# A nanobody against a Costars family protein

The surface this nanobody covers on its target, a Costars family protein from Oryzinae, combines a hydrophobic loop, an exposed stretch of backbone at the start of a helix, and a polar rim.

Target sequence: MNVEEEVGKLKEEIQRLGQKQPDGSYKVTFGVIFNDDRCANIFEALVGTLRAAKKRKIVKYDGELLLQGAHDNVEITLLPPPAVAAA

Starting nanobody (VHH): QVQLVESGGGLVQAGGSLRLSCAASGYTSSDYSVGWFRQAPGKEREGVAAMQLNGKEILYADSVKGRFTISRDKGKNTVYLQMDSLKPEDTATYYCAAFFRIARYKWESHWGQGTQVTVSS

This is the structural model for those sequences.
Amino acid sequence: MNVEEEVGKLKEEIQRLGQKQPDGSYKVTFGVIFNDDRCANIFEALVGTLRAAKKRKIVKYDGELLLQGAHDNVEITLLPPPAVAAA
Amino acid sequence: QVQLVESGGGLVQAGGSLRLSCAASGYTSSDYSVGWFRQAPGKEREGVAAMQLNGKEILYADSVKGRFTISRDKGKNTVYLQMDSLKPEDTATYYCAAFFRIARYKWESHWGQGTQVTVSS
Repeated sequence: MNVEEEVGKLKEEIQRLGQKQPDGSYKVTFGVIFNDDRCANIFEALVGTLRAAKKRKIVKYDGELLLQGAHDNVEITLLPPPAVAAA
Repeated sequence: QVQLVESGGGLVQAGGSLRLSCAASGYTSSDYSVGWFRQAPGKEREGVAAMQLNGKEILYADSVKGRFTISRDKGKNTVYLQMDSLKPEDTATYYCAAFFRIARYKWESHWGQGTQVTVSS
């Protein structure tokens, strides 16, 4: 599975596991994602996929390394789509 | 009771190398993650290199990628951090830490005492 495919699936899984916010974003902790059985089967390198999504400005979270056990409570925000343009 | 003991720190010239060791006693299962963290004076503690649960994913901070290597000794309870091409910016107290899953959403953390690494220009 290539990085683009994994980032796409990551967006889907965050929407499934997370809480939708008034601005259209979704919030979920790192621990919830990695403890989910479906995500465990989808992502071989979950943190690598999260870092790729952060670099692409698809998700936001504090820190660089997300280590299971240490950073389970770090909140991952799936950013909303850009505001609708008039054009 | 898990105990972690770091060793291998010291003073080294820029461009040099050091190998840190983290010897663990008392831990058993593969349900843990382990990592190296560092803290320089006046800065927050940051993750440097880590092995996720069961060693499936290995992580490096961008600032050390390609220069540092985390590894585990086969048959021993020891984790290493090989640090090559050291820079003055790598000066910090280095800690190893292990995080054991004791329930689905509950972890137990164990930290070493820290070992000082000083890189002179």

Numbering is sequential along each chain, with no antibody scheme. Every structure and outcome here comes from computation, and no affinity has been measured.

At the start, nanobody S33, F37, A50, Q52 and F99 surround target L67 in the loop. Nanobody E57 meets the helix, while CDR3 reaches target N35, D37 and D72 on the rim. Each round edits the running best and is compared with it.

## The hydrophobic loop and neighbouring helix

Round 1 makes S33A, K56R, L59K and R104K. Nanobody S33 touches target L67 and hydrogen-bonds to the Q68 backbone, K56 grazes target E44, L59 rests on target V47, and R104 binds target N35 and D37. Predicted binding is far weaker, with no reliable placement of the nanobody. Losing a hydroxyl and putting charge beside a valine could both hurt, but the edits cannot be separated.

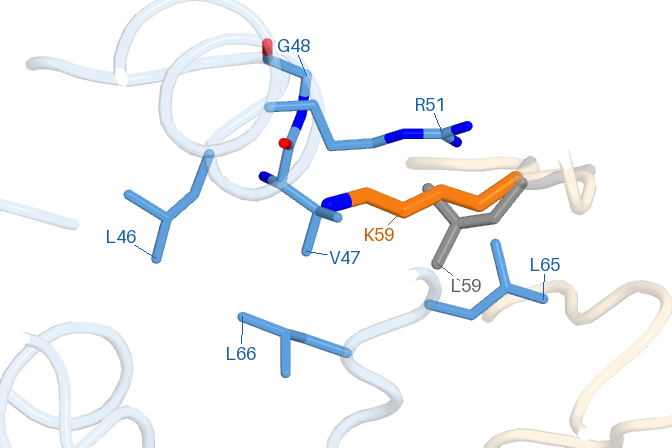
L59K near target V47, R51 and L65, overlaid on the earlier pose, with the old side chain gray, the new one orange and target residues blue. Dashes in these pictures mark polar contacts in a single prediction; the text counts only contacts that most of the models share.

Round 2 tries S33P, V34I, G35L and L59Y. The first three nanobody positions border target L67, the last two of them only faintly, and L59 covers target V47. The variant underperforms in silico. Y59 reaches target G48 and R51, but P33 makes no hydrogen bond to the target Q68 backbone. Nanobody E57 also loses its bond to target L46, and D62 its salt bridge to target R51. The extra packing apparently fails to repay these polar losses.

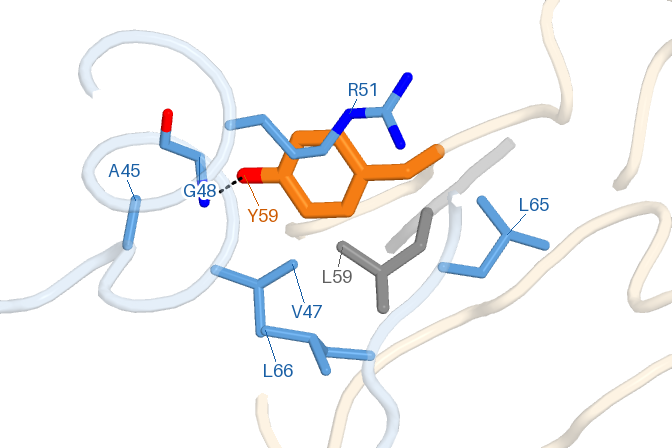
L59Y beside target V47, G48 and R51.

Round 3 combines A50I, Q52G, I102L and Y105F. Nanobody A50 and Q52 touch target L67, with Q52 also bonding to the backbone of L66 and Q68. Y105 lies against target N35, and I102 has no lasting partner. Predicted binding is stronger, and all four edits enter the running best. I50 now spans target L65 and L67, F105 stays on target N35, and nanobody D62 gains a salt bridge to target K55. Fuller hydrophobic packing may outweigh the bonds given up with glutamine, though no edit is isolated.

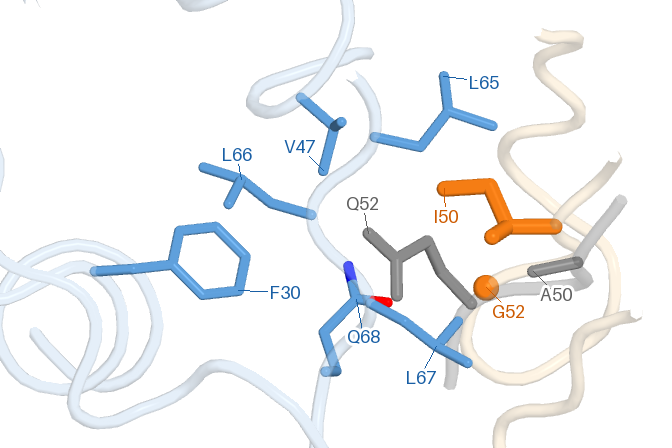
Q52G and A50I beside target L65, L66, L67 and Q68.

## The far end of CDR3

Round 4 makes the single edit S109G, at a nanobody position with no steady contact to the target. It outperforms the running best in silico and is carried forward. Glycine makes no contact either, but nanobody I50 adds target V47 and L59 adds target R51 and L65, while R101 loses its hydrogen bond to target N35. The effect seems indirect, perhaps because glycine lets CDR3 settle differently.

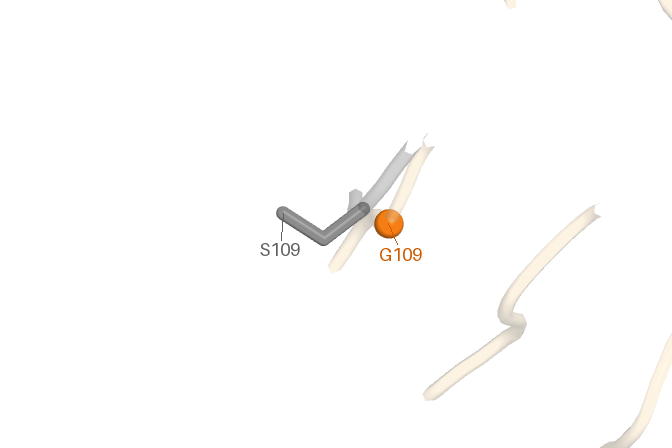
S109G, with no target residue close enough to draw.

## CDR2 over the aliphatic patch

Round 5 brings V34I, I50M, L53F and L59M. Nanobody V34 brushes target L67, I50 covers target V47, L65 and L67, L53 meets target F34, and L59 spans target V47, G48, R51 and L65. Predicted binding weakens. F53 adds contact with target Q68, but M50 loses target V47 and M59 loses target R51 and L65. Flexible methionines may fill this patch less snugly than the branched residues do.

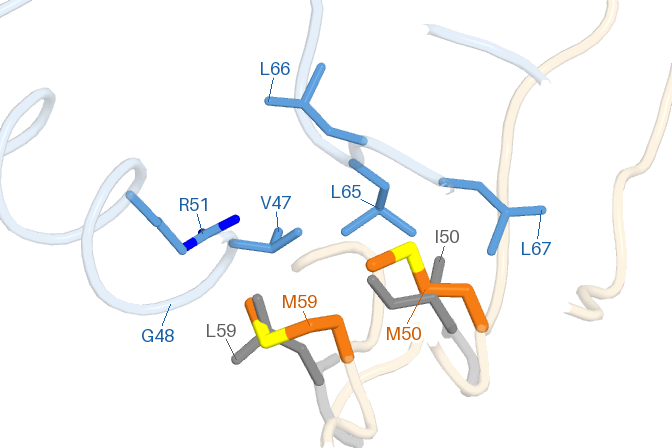
L59M and I50M near target V47, R51, L65 and L67.

In round 6 the edits are V34M, I50Y, L59M and W107N. The first three revisit nanobody positions just described, while W107 lies along target Q68 and G69 and hydrogen-bonds to D72. The design underperforms by a wide margin in silico, and no convincing complex emerges. Tyrosine may crowd the target's leucines, and asparagine cannot supply tryptophan's broad face.

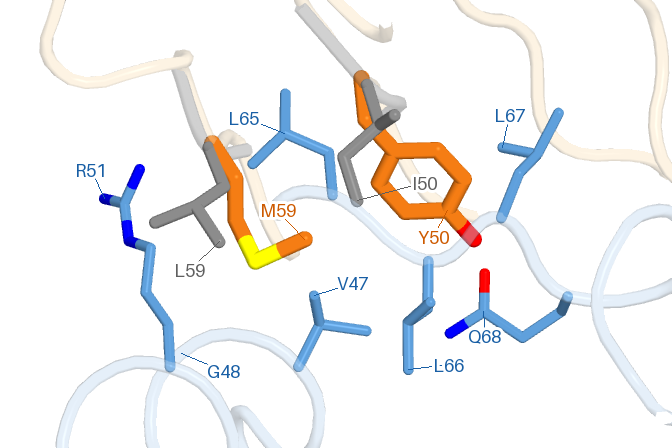
L59M and I50Y, overlaid on the earlier pose, near target V47, L65 and L67.

## The edges of CDR1 and CDR3

Round 7 introduces D31N, V34A, F105Y and E108D. Nanobody D31 and E108 have no regular partners, V34 skims target L67, and F105 leans on target N35. Predicted binding is stronger, so this set joins the running best. The edited positions keep much the same contacts, with Y105 restoring the original residue. Elsewhere, nanobody R101 regains its bond to target N35 and W111 reaches target H71, while D62 parts from target R51. A small reseating is plausible, but the contacts do not reveal which edit matters.

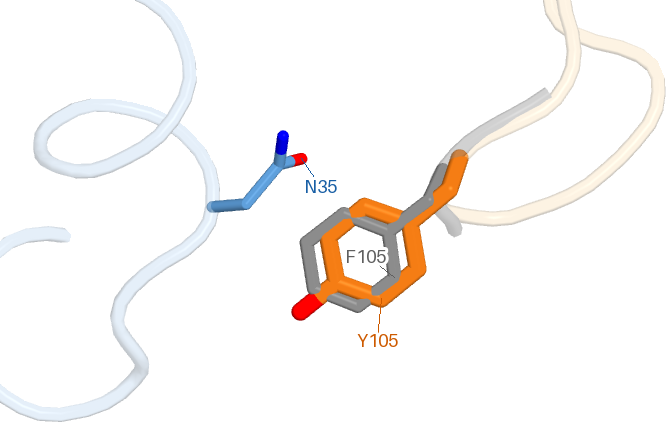
F105Y beside target N35.

## The helix face and polar rim

Round 8 applies E57Y, L59F, F99D and R104E. Nanobody E57 hydrogen-bonds to the backbone of target L46, V47 and G48, with L59 on the adjacent patch. F99 covers target G69 and A70, and R104 forms a salt bridge with target D37. Predicted binding is much weaker, and the pose becomes uncertain. A carboxylate suits the exposed backbone NH groups at the start of a helix, so tyrosine is probably a poor substitute. Nanobody E104 would also face a like charge.

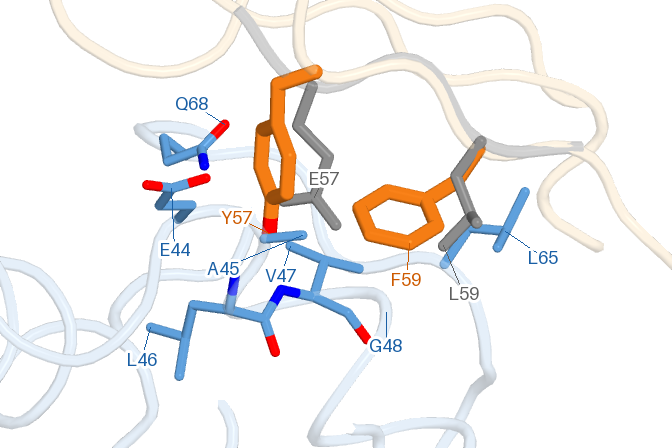
E57Y and L59F, overlaid on the earlier pose, near target A45, L46, V47 and G48.

Round 9 tests G52S, L53R, L59K and Y105F. Nanobody G52 lies lightly against target Q68, L53 touches target F34, L59 sits between target V47 and L65, and Y105 meets target N35. In silico, the variant underperforms severely and has no dependable pose. Since F105 appeared in an earlier running best, suspicion falls more on the CDR2 edits, which include two charges replacing leucines.

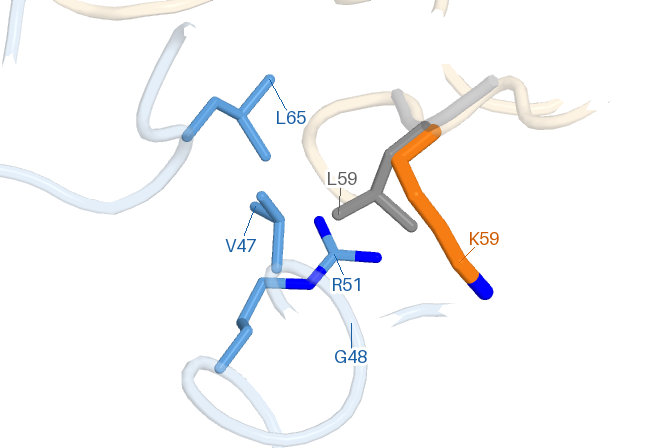
L59K, overlaid on the earlier pose, among target V47, G48, R51 and L65.

Round 10 groups A34P, L53M, L59R and R104K. Nanobody A34 grazes target L67, the two leucines cover target F34 and the V47 patch, and R104 links the target N35 backbone with D37. Predicted binding is far weaker, leaving no trustworthy arrangement to inspect. Nanobody R59 would approach the positive target R51, proline may distort the backbone, and lysine keeps arginine's charge without its forked bonding geometry.

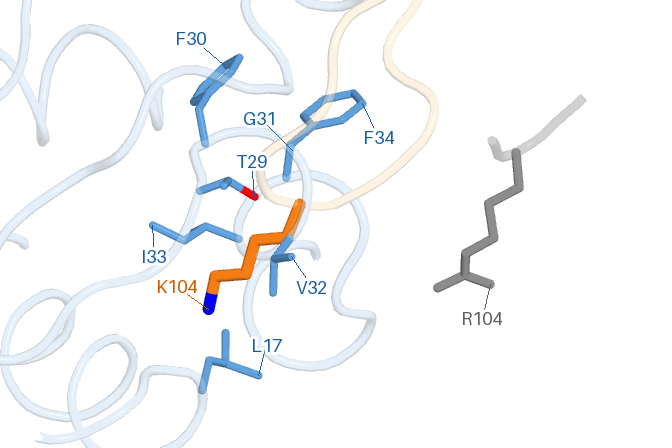
R104K, overlaid on the earlier pose, near target V32, I33 and F34.

For round 11, the edits are G52A, A97G, F99V and R104H. Nanobody G52 and A97 just reach target Q68 and L67, respectively, F99 lies over target G69 and A70, and R104 pairs with target D37. The result underperforms greatly in silico, and its placement is unresolved. Valine offers less cover than phenylalanine, and the shorter, mostly neutral histidine is unlikely to keep the salt bridge.

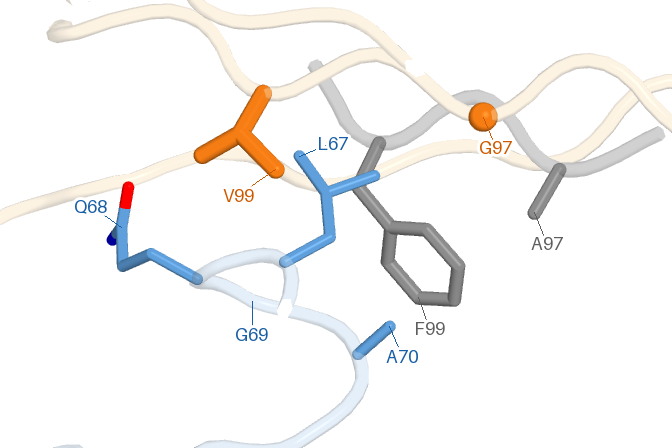
F99V and A97G near target L67, Q68, G69 and A70.

## Contacts at target V47 and N35

Round 12 makes L59K alone, replacing the nanobody leucine that touches target V47, G48, R51 and L65. Predicted binding is much weaker. Lysine loses target V47 and only skims the other three, and nanobody W111 leaves target H71. A positive charge likely fits badly on a hydrophobic patch beside an arginine. This edit could by itself account for rounds 1 and 9.

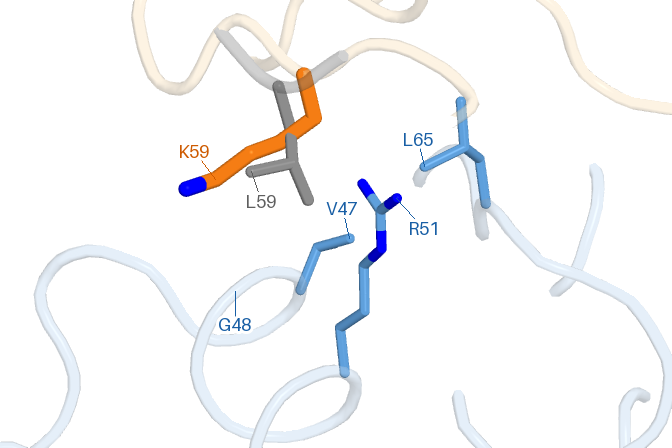
L59K among target V47, G48, R51 and L65.

Round 13 changes only R101S, where the nanobody arginine hydrogen-bonds to target N35. It underperforms heavily in silico, with no credible docking. Serine is probably too short to reach, but round 4 improved while losing that same bond. The arginine may therefore also support CDR3 in ways the contacts do not show.

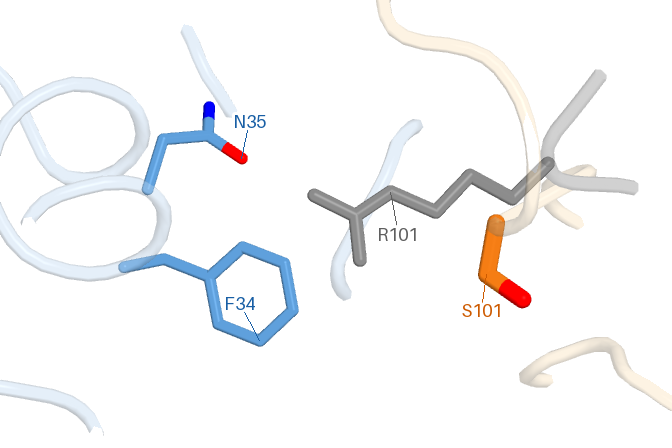
R101S, overlaid on the earlier pose, near target F34 and N35.

Round 14 combines G52R, L59Y, F99I and R104L. Nanobody G52 is close to target Q68, L59 covers the target V47 patch, F99 meets target G69 and A70, and R104 binds target N35 and D37. Far weaker binding is predicted, and no pose is well supported. Nanobody L104 cannot form a salt bridge, and the larger residues at 52 and 59 may crowd the interface.

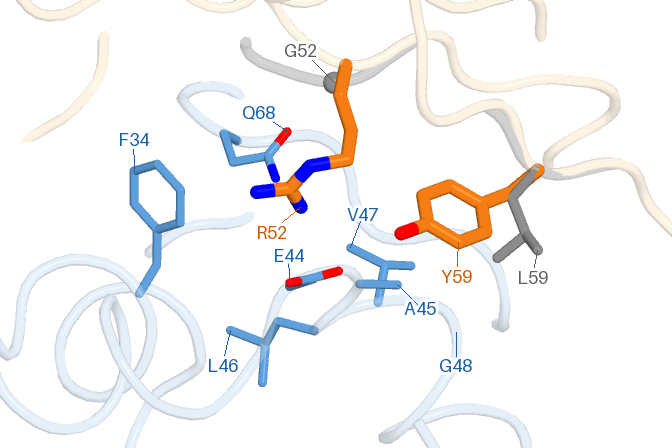
L59Y and G52R, overlaid on the earlier pose, near target V47, G48 and Q68.

Round 15 is the lone edit Y105I, at the nanobody ring resting on target N35. Predicted binding is weaker by a large margin. Isoleucine holds no steady contact, and nanobody S33 loses target L67 and Q68, including its hydrogen bond. Both tyrosine and phenylalanine have served here, which suggests that the flat ring matters and helps seat the rest of the nanobody.

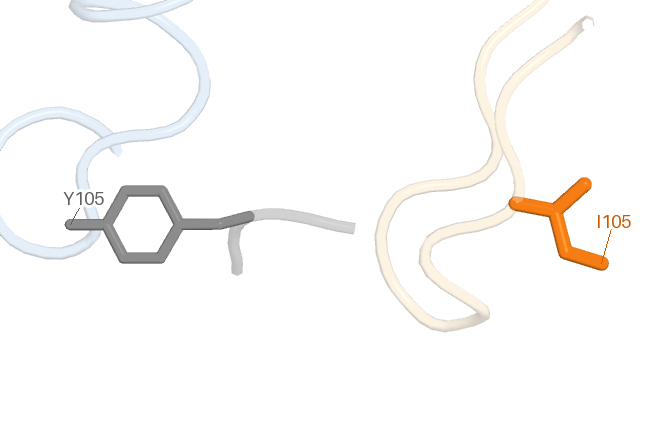
Y105I, with the old binder overlaid on the new pose and no target residue close enough to draw.

## Between the loop and the helix backbone

Round 16 uses S33T, A34F, E57V and A97I. Nanobody S33 bonds to the target Q68 backbone, A34 and A97 brush target L67, and E57 bonds to the backbone of target L46, V47 and G48. The design underperforms markedly in silico. T33 preserves its bond and I97 presses on target L67, but V57 retains only contact with target A45. Losing the backbone hydrogen bonds is the likeliest cause, although it is not isolated.

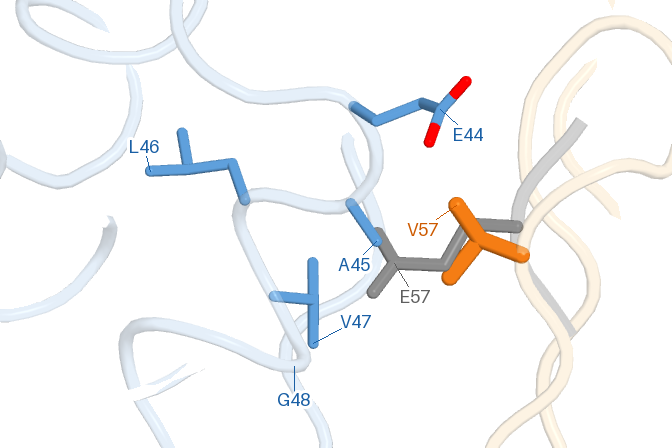
E57V beside target A45, L46, V47 and G48.

Round 17 makes G35S, G52L, L53V and L59V. The nanobody glycines graze target L67 and Q68, respectively, L53 touches target F34, and L59 spans target V47, G48, R51 and L65. Predicted binding is far weaker. V53 loses target F34, V59 loses target R51, and nanobody S33 lets go of the loop, although D62 regains its bridge to target R51. Shorter side chains, together with new bulk at 52, may shift the fit.

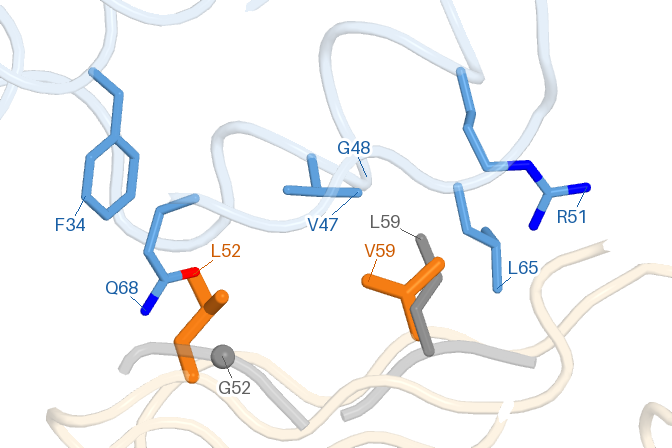
L59V and G52L near target F34, V47, R51 and Q68.

## The whole interface

The best design overall comes from round 7, and its predicted binding is far stronger than that of the start, with a confidently modelled interface. It carries D31N, V34A, A50I, Q52G, I102L, E108D and S109G.

Final nanobody: QVQLVESGGGLVQAGGSLRLSCAASGYTSSNYSAGWFRQAPGKEREGVAIMGLNGKEILYADSVKGRFTISRDKGKNTVYLQMDSLKPEDTATYYCAAFFRLARYKWDGHWGQGTQVTVSS

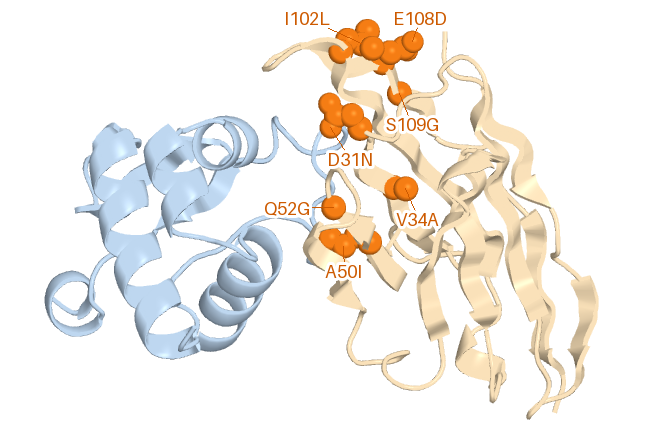
The final complex, with the target pale blue, the nanobody pale orange and side chains that differ from the start as orange spheres.

The predictions favor branched aliphatic side chains over target V47, L65 and L67, supplied by nanobody I50 and L59. Around them, they favor a small hydroxyl at nanobody 33 for the target Q68 backbone, a carboxylate at 57 for the start of the helix, and aromatic cover from F99 and W107 over the loop. On the rim, they favor nanobody R101 and an aromatic ring at 105 against target N35, with R104 facing target D37. Glycine suits nanobody position 109, and position 52 does best when it stays small.

The firmest warnings come from single edits: avoid lysine at nanobody 59, serine at 101 and isoleucine at 105. Most other preferences rest on grouped edits and are less certain, but the predictions consistently disfavor replacing L59 or R104, or giving up the backbone hydrogen bonds of E57.